The starting design is a 121-residue nanobody modelled against uL5, a large ribosomal subunit protein from Planctomycetota. Every structure here is computed, and every change in binding is a prediction rather than a measurement.

Target sequence: MEKTTKPRLRKIYDEQVRSRLKNDFNLGNVMQIPRLKKITVNMGLGVEAKDKRHLAAHTDELSKITSQKPMLQHARKSAATFKLRQGDPVGLKVTLRGERMWYFLDKLVNVAIPRIRDFNGIKPGFDRRGNFTFGLTDQTIFPEVKIDKVTRQQGMDVCLTISGGSDDLSRAMLEGLGFPLKRKAQAKGKA

Starting nanobody sequence: QVQLVESGGGSVQAGGSLRLSCAASGVTLSTYRLGWFRQAPGKQREFVAAINWLGNVAYYADSVKGRFTITRDNAKNTMYLQMDSLKPEDTAVYYCNAEYVATDDPEYLYWGQGTQVTVSS

Predicted starting complex, target first:
């Protein structure tokens, strides 16, 4: 029998983070409490998407990383500087919701990010509506990607769509979930 | 009006222990990320430990992992650094700080004045 197990980070959010956000920031309306709605992962391949071998390889990689089949993205306008025509394949996109979203976040924070060399925290990229975007430069930080089968290093953008409309509260939520935002503290200056 | 005051510093022999405290006034620490930094003579201030605003994740410099423990007590508006197995290399002035969790604006980053820790061999 397959029994659905609640994702670890969803449990932490439900049991600790949500109530502390409400209480410590005096949120009277439950709609003000930030909630993770979806995670979007995008691989911008540019001209490499025209090479069927590279496209197939990166599609397989992203499918294994996210446990979900990527959607092929096409150019909306021609860009002569990049030798792109309207309708050309340019990238791969996956939108994660529900349990797959929470499992991916846990893997990202606790498995993949710690494998980044010289990691100093993720620089904040909030959009003034509570959403957060950041980039990864190397797909091999994910254990599903076998290093001996990689012919090309490929980065990706990760967007966390968060309700509530506040960058400040979204930052607090992400810190509570263990998301490794870049630390502000520094050695310079007087004490 | 906001003040962070360190205490618990002093002199101890190598292998000994000290417990530093950082008490706050003029601000409630419950929504702050808290940290300890140190500065040895002639060196730049370096990170020692931090604890997130929920108290569920702590961070340590590699040089102190396994020896130092950071904790917070929101009811007393105070945080602590337990320093065990002290080495002469730990000799420094230790500073606490508090950084508001919801912004990176420097106006919401507070520092204490520091407390001296000296470890003799």

Residues are numbered sequentially along each chain, not by an antibody scheme. The nanobody's CDR1 and CDR2 lie against the target's helices around Arg20 to Phe25 and Ala172 to Gly176. Its CDR3 reaches from those helices to the target loop carrying Arg183 and Lys184, which the framework also touches. All mutations are in the binder, and each trial builds on the running best, initially the starting design.

Might the L54W and P106E variant be expected to bind more poorly? In CDR2, Leu54 packs against the target's Arg20 and Gly176, while Pro106 in CDR3 only grazes its Lys184. Yes, far poorer binding is expected, and no reliable pose emerges. Tryptophan may be too bulky for leucine's place against the helices, although losing the proline could also unsettle CDR3.

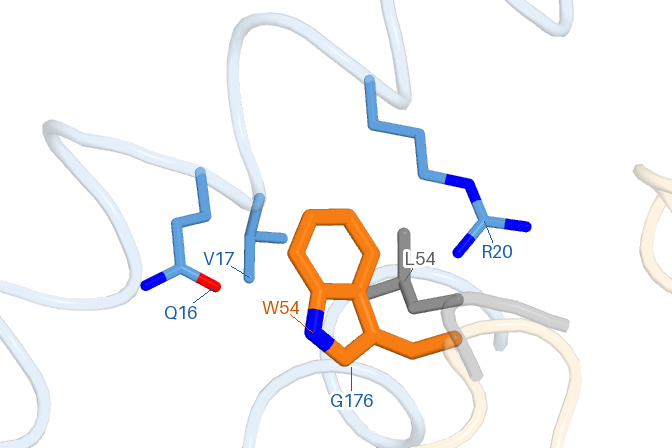
L54W is shown beside target Val17, Arg20 and Gly176, with the old side chain gray, the new one orange and target residues blue. Throughout, dashed lines are the polar contacts of just the one model drawn; the description keeps to bonds found in a majority of the models.

Relative to the running best, would N52R with L54E be expected to raise or lower binding? Asn52 in CDR2 hydrogen-bonds to the backbone of target Glu175, and Leu54 rests on Arg20 and Gly176. They are predicted to lower it sharply, leaving the binder's placement uncertain. Opposite charges lie nearby on the target, but a long arginine probably cannot reproduce asparagine's close backbone bond, and glutamate is a poor substitute for nonpolar packing.

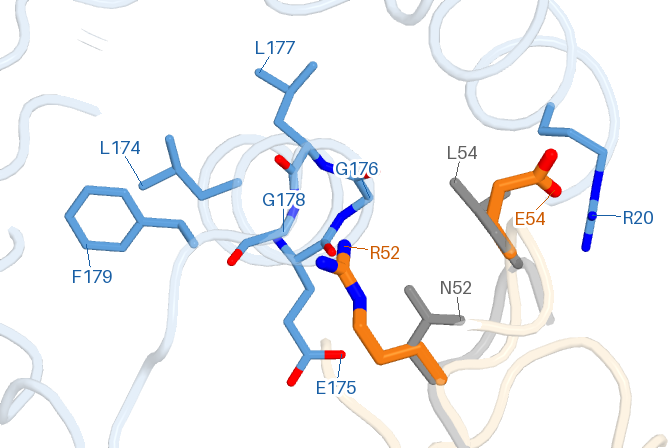
N52R and L54E are overlaid on the earlier pose near target Arg20, Glu175 and Gly176.

What do V101W and A102Y do to predicted binding? In CDR3, Val101 sits against target Phe25, Ala172 and Glu175, and Ala102 against Asp168. They greatly impair predicted binding, and the complex cannot be modelled with confidence. Small side chains let a loop lie close to a helix, so either aromatic ring could be forcing it away.

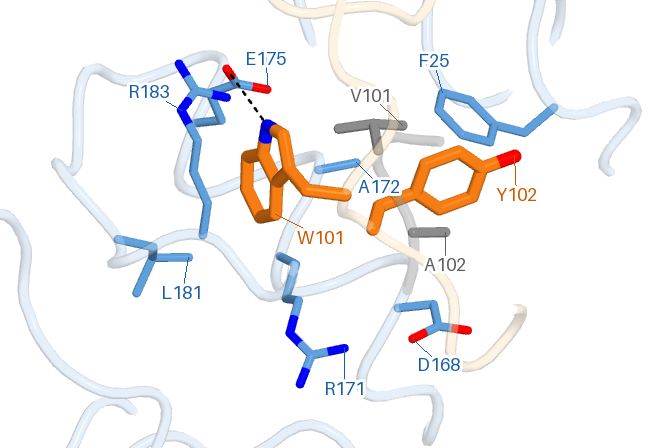
V101W and A102Y appear with target Phe25, Asp168, Ala172 and Glu175.

Is it true that L54Y with T103E would impair predicted recognition of the target? Leu54 contacts target Arg20 and Gly176, and Thr103 in CDR3 brushes Asp168 and Arg171. True, predicted recognition suffers badly, with no dependable pose. Tyrosine may fit the leucine site no better than tryptophan, and the added glutamate could be repelled by Asp168.

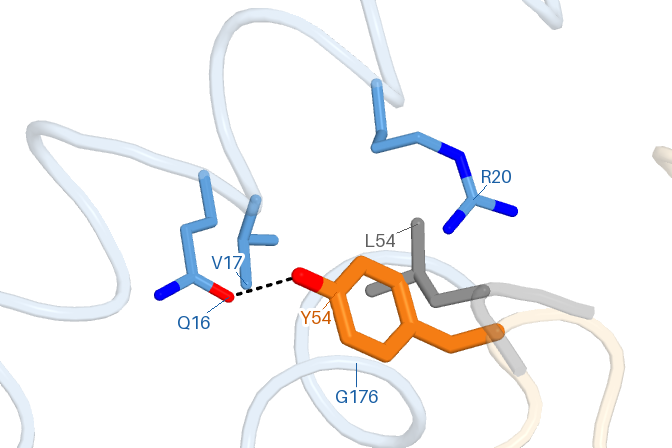
L54Y is drawn with target Gln16, Val17, Arg20 and Gly176.

How does predicted affinity change with W53N and D105A? Trp53 in CDR2 packs against target Arg20, Leu21, Asp24, Phe25 and Ala172, and hydrogen-bonds to the Ala172 backbone. Asp105 in CDR3 scarcely reaches Lys184. Predicted affinity falls steeply, and no trustworthy pose remains. Losing the tryptophan is the likelier cause, since asparagine cannot bridge the two helices as the broad indole ring does.

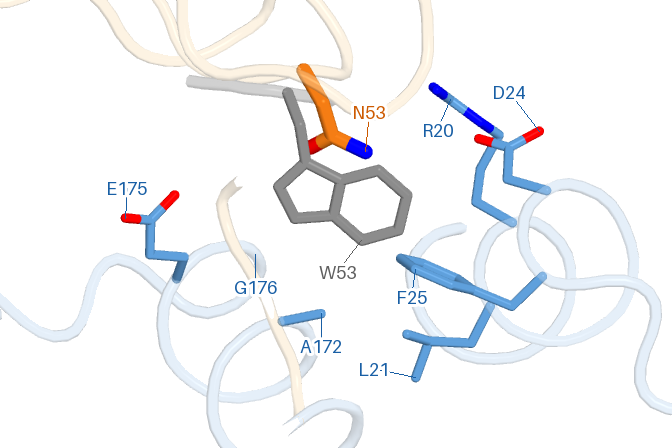
W53N is overlaid on the earlier pose among target Arg20, Leu21, Phe25 and Ala172.

Might the W53D and Y59S variant be expected to bind more poorly? Trp53 fills the space between the target's helices, while Tyr59 in CDR2 lightly touches target Arg183. Yes, much poorer binding is expected, without a well-defined complex. Aspartate would leave that space largely empty and put a negative charge near the target's Asp24 and Glu175. The loss of the tyrosine may contribute too.

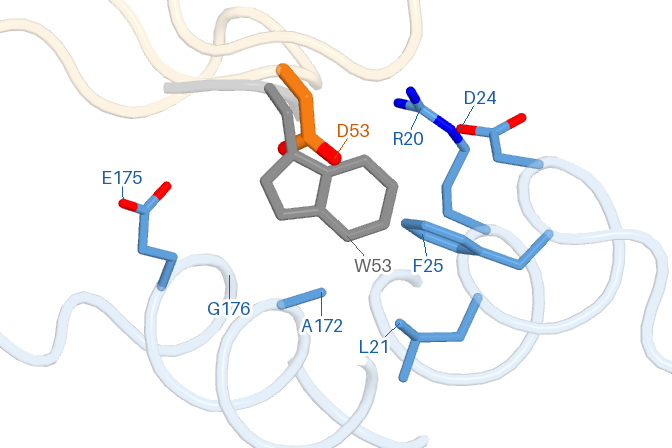
W53D is placed on the earlier pose beside target Leu21, Asp24, Phe25 and Glu175.

Would N56I with V57R be expected to raise or lower binding relative to the running best? In CDR2, Asn56 hydrogen-bonds to the backbone of target Gly176, and Val57 just brushes Gly178. They are predicted to raise it, and this variant becomes the running best. Ile56 packs against target Ile12 and Gln16, while Arg57 hydrogen-bonds to Asn110 and the Gly178 backbone. The binder's Asn52 takes over bonding to Gly176 and its Tyr59 bonds to Gly178, though Val101 leaves Phe25. The pair seems to widen the interface, with a nonpolar side chain for an exposed helix surface and a long donor for more distant polar groups.

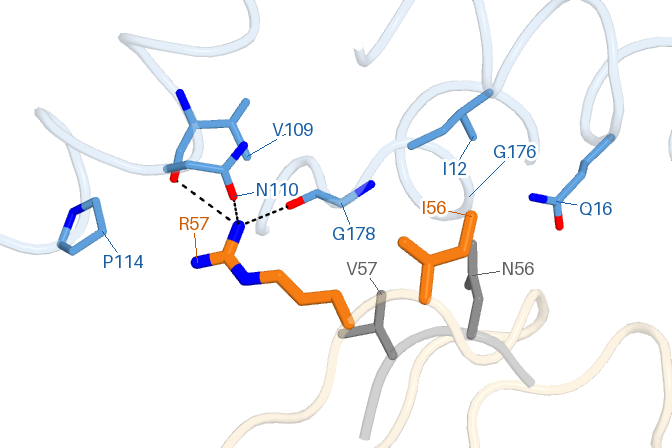
N56I and V57R are shown with target Ile12, Gln16, Asn110, Gly176 and Gly178.

What effect do T31S and D105R have on predicted binding? Thr31 in CDR1 packs against target Asp24 and Phe25, and Asp105 lies at the edge of Lys184. They impair predicted binding. Ser31 hydrogen-bonds to Asp24 but gives up the packing, and Arg105 finds no lasting partner. The missing methyl group may matter, as may replacing an acid with a base near the target's positively charged loop.

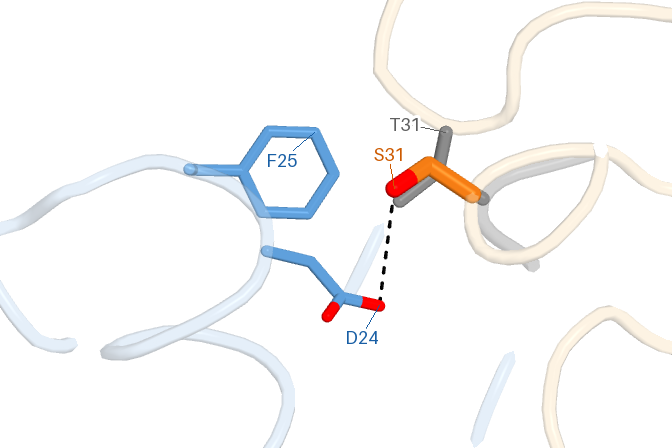
T31S appears beside target Asp24 and Phe25.

Would it be true to say that W53R with E99W impairs predicted recognition? Trp53 spans both target helices and bonds to the backbone at Ala172. Glu99 in CDR3 packs against target Lys184 and hydrogen-bonds to its backbone. It would: predicted recognition is far worse, and the pose is unresolved. Arginine is long but lacks the indole's broad nonpolar face, while tryptophan at 99 removes an acid from beside a lysine. Either could be responsible.

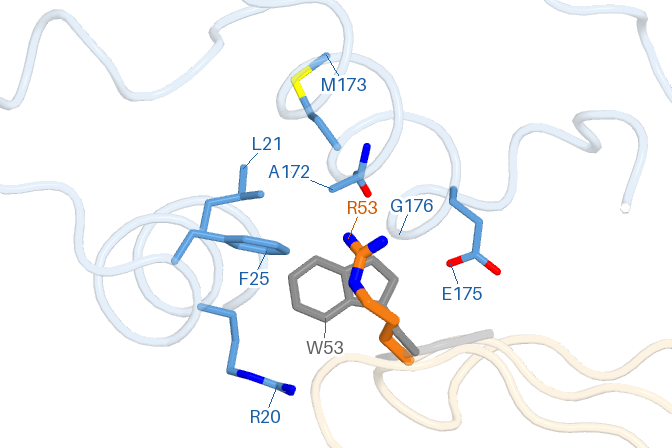
W53R is overlaid on the earlier pose near target Arg20, Leu21, Phe25 and Ala172.

What happens to predicted affinity with R33S and W53Y? Arg33 in CDR1 forms a salt bridge with target Glu175 and lies against the like-charged Arg183, while Trp53 sits between the helices. Predicted affinity drops a long way, and no convincing pose is found. Tyrosine is aromatic but may not match tryptophan's shape or hydrogen bond. Serine cannot keep the salt bridge, however, so tyrosine alone cannot be blamed.

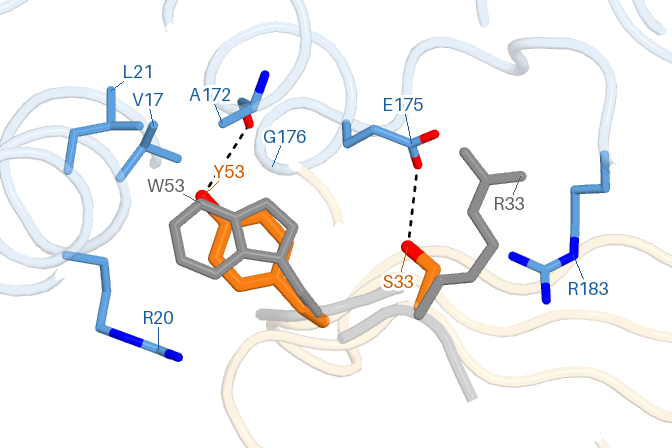
R33S and W53Y are drawn with target Arg20, Leu21, Ala172, Glu175 and Arg183.

Might A50Q with L54E be expected to weaken binding? Ala50 in CDR2 hardly touches target Arg183, and Leu54 now packs against Val17 as well as Arg20 and Gly176. Yes, far weaker binding is expected, with no reliable placement. Glutamate at 54 has now fared badly with two different partners, suggesting that this site needs nonpolar contact, although the larger glutamine may also crowd its surroundings.

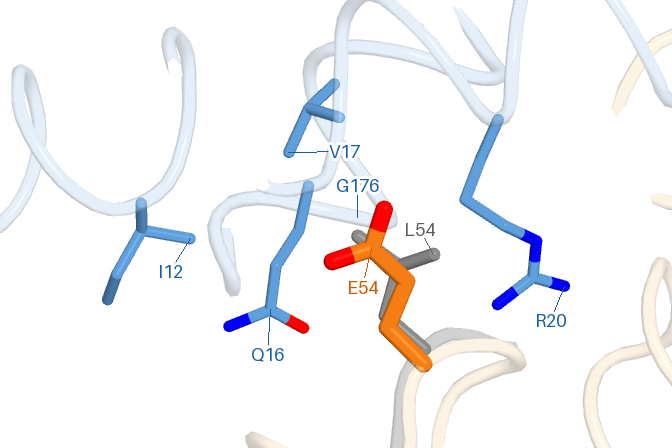
L54E is set on the earlier pose beside target Val17, Arg20 and Gly176.

Compared with the running best, would N97H and D104N be expected to raise or lower binding? In CDR3, Asn97 grazes target Ala185, while Asp104 packs against Arg171 and Lys184 and forms a salt bridge with Arg171. Neither; predicted binding stays about the same, and the running best is kept. His97 makes no persistent contact. Asn104 still packs against Lys184 and hydrogen-bonds to the Lys182 backbone, while the binder's Asn52, Tyr59 and Glu99 each lose a bond to the target backbone. The salt bridge appears dispensable, perhaps because other contacts compensate.

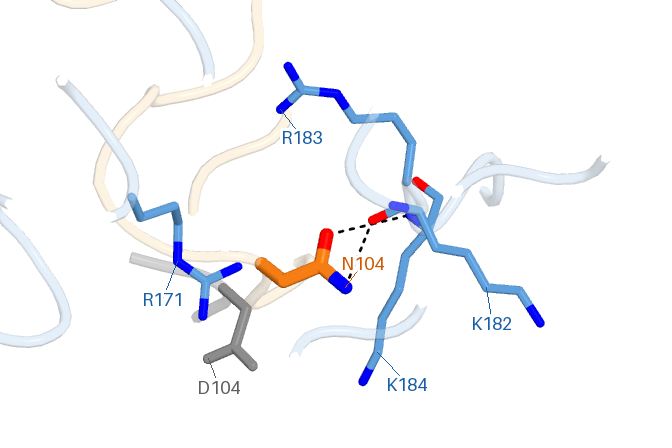
D104N is shown with target Arg171, Lys182, Arg183 and Lys184.

What do D104A and L109M do to the modelled interaction? Asp104 pairs with target Arg171, and Leu109 in CDR3 rests on Lys184 and Ala185. They leave predicted binding essentially unchanged and are not carried forward. Ala104 only brushes target Asp168, while Met109 keeps leucine's contacts, as a similar nonpolar side chain might. Again, the acid at 104 seems to add little.

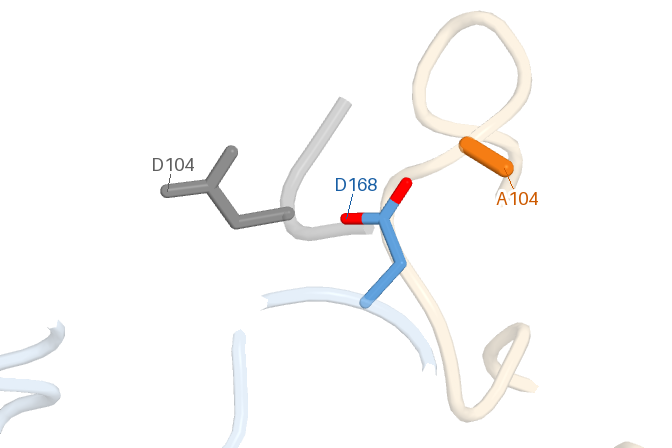
D104A appears near target Asp168, with the old binder overlaid on the new pose.

Is it true that Y100R with T103V would be expected to impair recognition? Tyr100 in CDR3 packs against target Phe25, and Thr103 skims Asp168 and Arg171. True, recognition is predicted to worsen. Arg100 loses Phe25 and barely reaches Lys184, while Val103 bonds to Lys184 through its backbone and Asp104 gains a salt bridge to that lysine. These gains evidently do not suffice, possibly because arginine brings more positive charge toward an already basic loop.

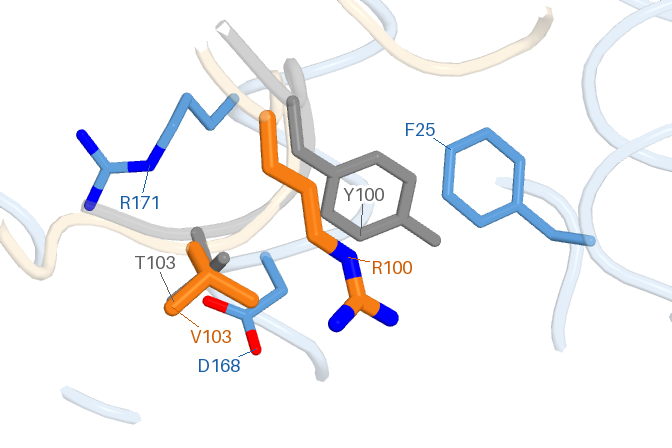
Y100R and T103V are drawn with target Phe25, Asp168 and Arg171.

How does predicted affinity respond to L54G and Y59R? Leu54 lies on target Val17, Arg20 and Gly176, and Tyr59 hydrogen-bonds to the Gly178 backbone. Predicted affinity falls sharply, and the binder has no assured pose. Glycine removes the packing side chain entirely, and arginine may not preserve tyrosine's bond. With larger, charged and smaller replacements all faring badly, leucine looks well matched to its site, though it is never changed alone.

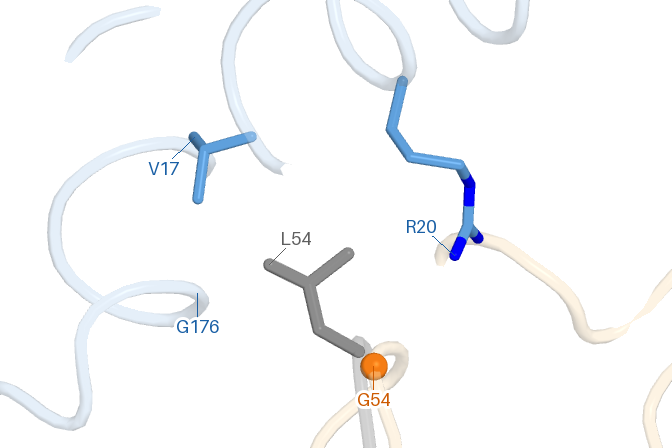
L54G is overlaid on the earlier pose near target Val17, Arg20 and Gly176.

Might the T31R and L109D variant be expected to bind more poorly? Thr31 packs against target Asp24 and Phe25, and Leu109 against Lys184 and Ala185. No; it is predicted to bind better, and it becomes the running best. Unlike serine, Arg31 keeps the packing, and it adds a hydrogen bond to the Asp24 backbone. Asp109 forms a salt bridge with Lys184. Elsewhere, the binder's Val101 gains a backbone bond with target Arg171, and Tyr100 leaves Phe25. Both mutations plausibly help, each bringing a charge that complements its part of the target.

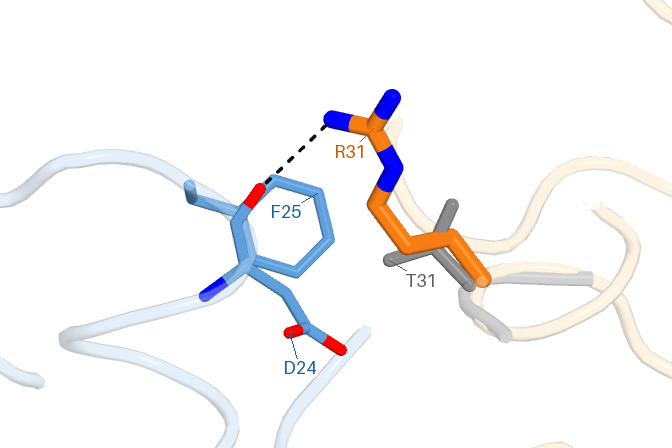
T31R is shown beside target Asp24 and Phe25.

Relative to the running best, would E99D with D104N be expected to raise or lower binding? Both old residues form salt bridges with target Arg171, and Glu99 also packs against Lys184 and bonds to its backbone. They are predicted to raise it, giving a new running best. Asp99 packs against Lys184 and forms a salt bridge with it, while Asn104 makes only glancing contacts. The binder's Asp109 gains a salt bridge with target Arg183, and its Arg33 no longer sits close to that like charge. The shorter acid may allow better charge pairing along the loop. D104N was part of a neutral trial earlier, which hints at E99D as the cause without isolating it.

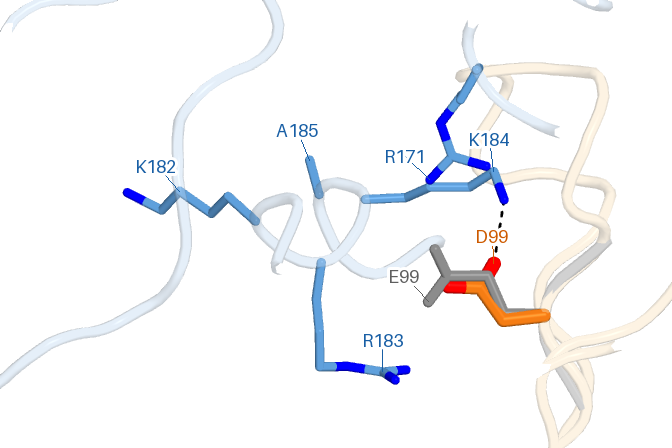
E99D appears with target Arg171, Arg183, Lys184 and Ala185.

This last variant is the best overall, carrying T31R, N56I, V57R, E99D, D104N and L109D. Its interface is modelled with confidence, and it is predicted to bind far better than the starting design.

Final nanobody sequence: QVQLVESGGGSVQAGGSLRLSCAASGVTLSRYRLGWFRQAPGKQREFVAAINWLGIRAYYADSVKGRFTITRDNAKNTMYLQMDSLKPEDTAVYYCNADYVATNDPEYDYWGQGTQVTVSS

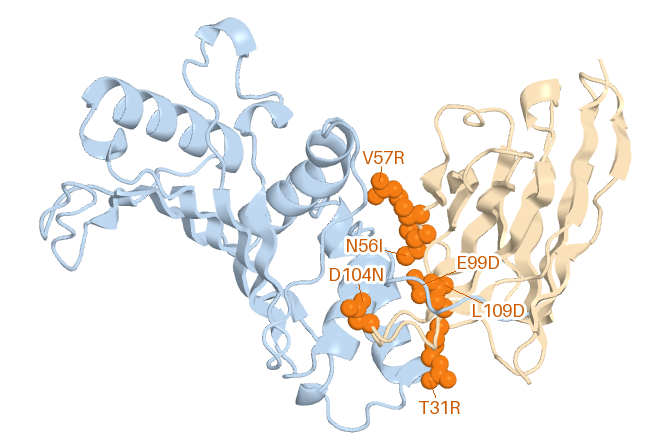
The final complex is shown with the target pale blue, the binder pale orange and the side chains that differ from the start as orange spheres.

For this target, the predictions favor a closely fitted nonpolar core in CDR2: Trp53 between the target's helices, and Leu54 against its Val17, Arg20 and Gly176. Around that core, they favor keeping the binder's Asn52 and Tyr59 for backbone hydrogen bonds, Arg33 for its salt bridge to target Glu175, and small side chains at 101 and 102. The edges appear to reward a nonpolar residue at 56 against target Ile12, a long donor at 57 reaching Asn110, and a residue at 31 that both packs and bonds around Asp24 and Phe25. Short acids at binder positions 99 and 109 suit the target's Lys184 and Arg183, while 104 need not be charged. Because mutations come in pairs, these individual roles remain inferences. The predictions argue against replacing Trp53 or Leu54, putting bulky rings at 101 and 102, or adding positive charge to CDR3 near the target's basic loop.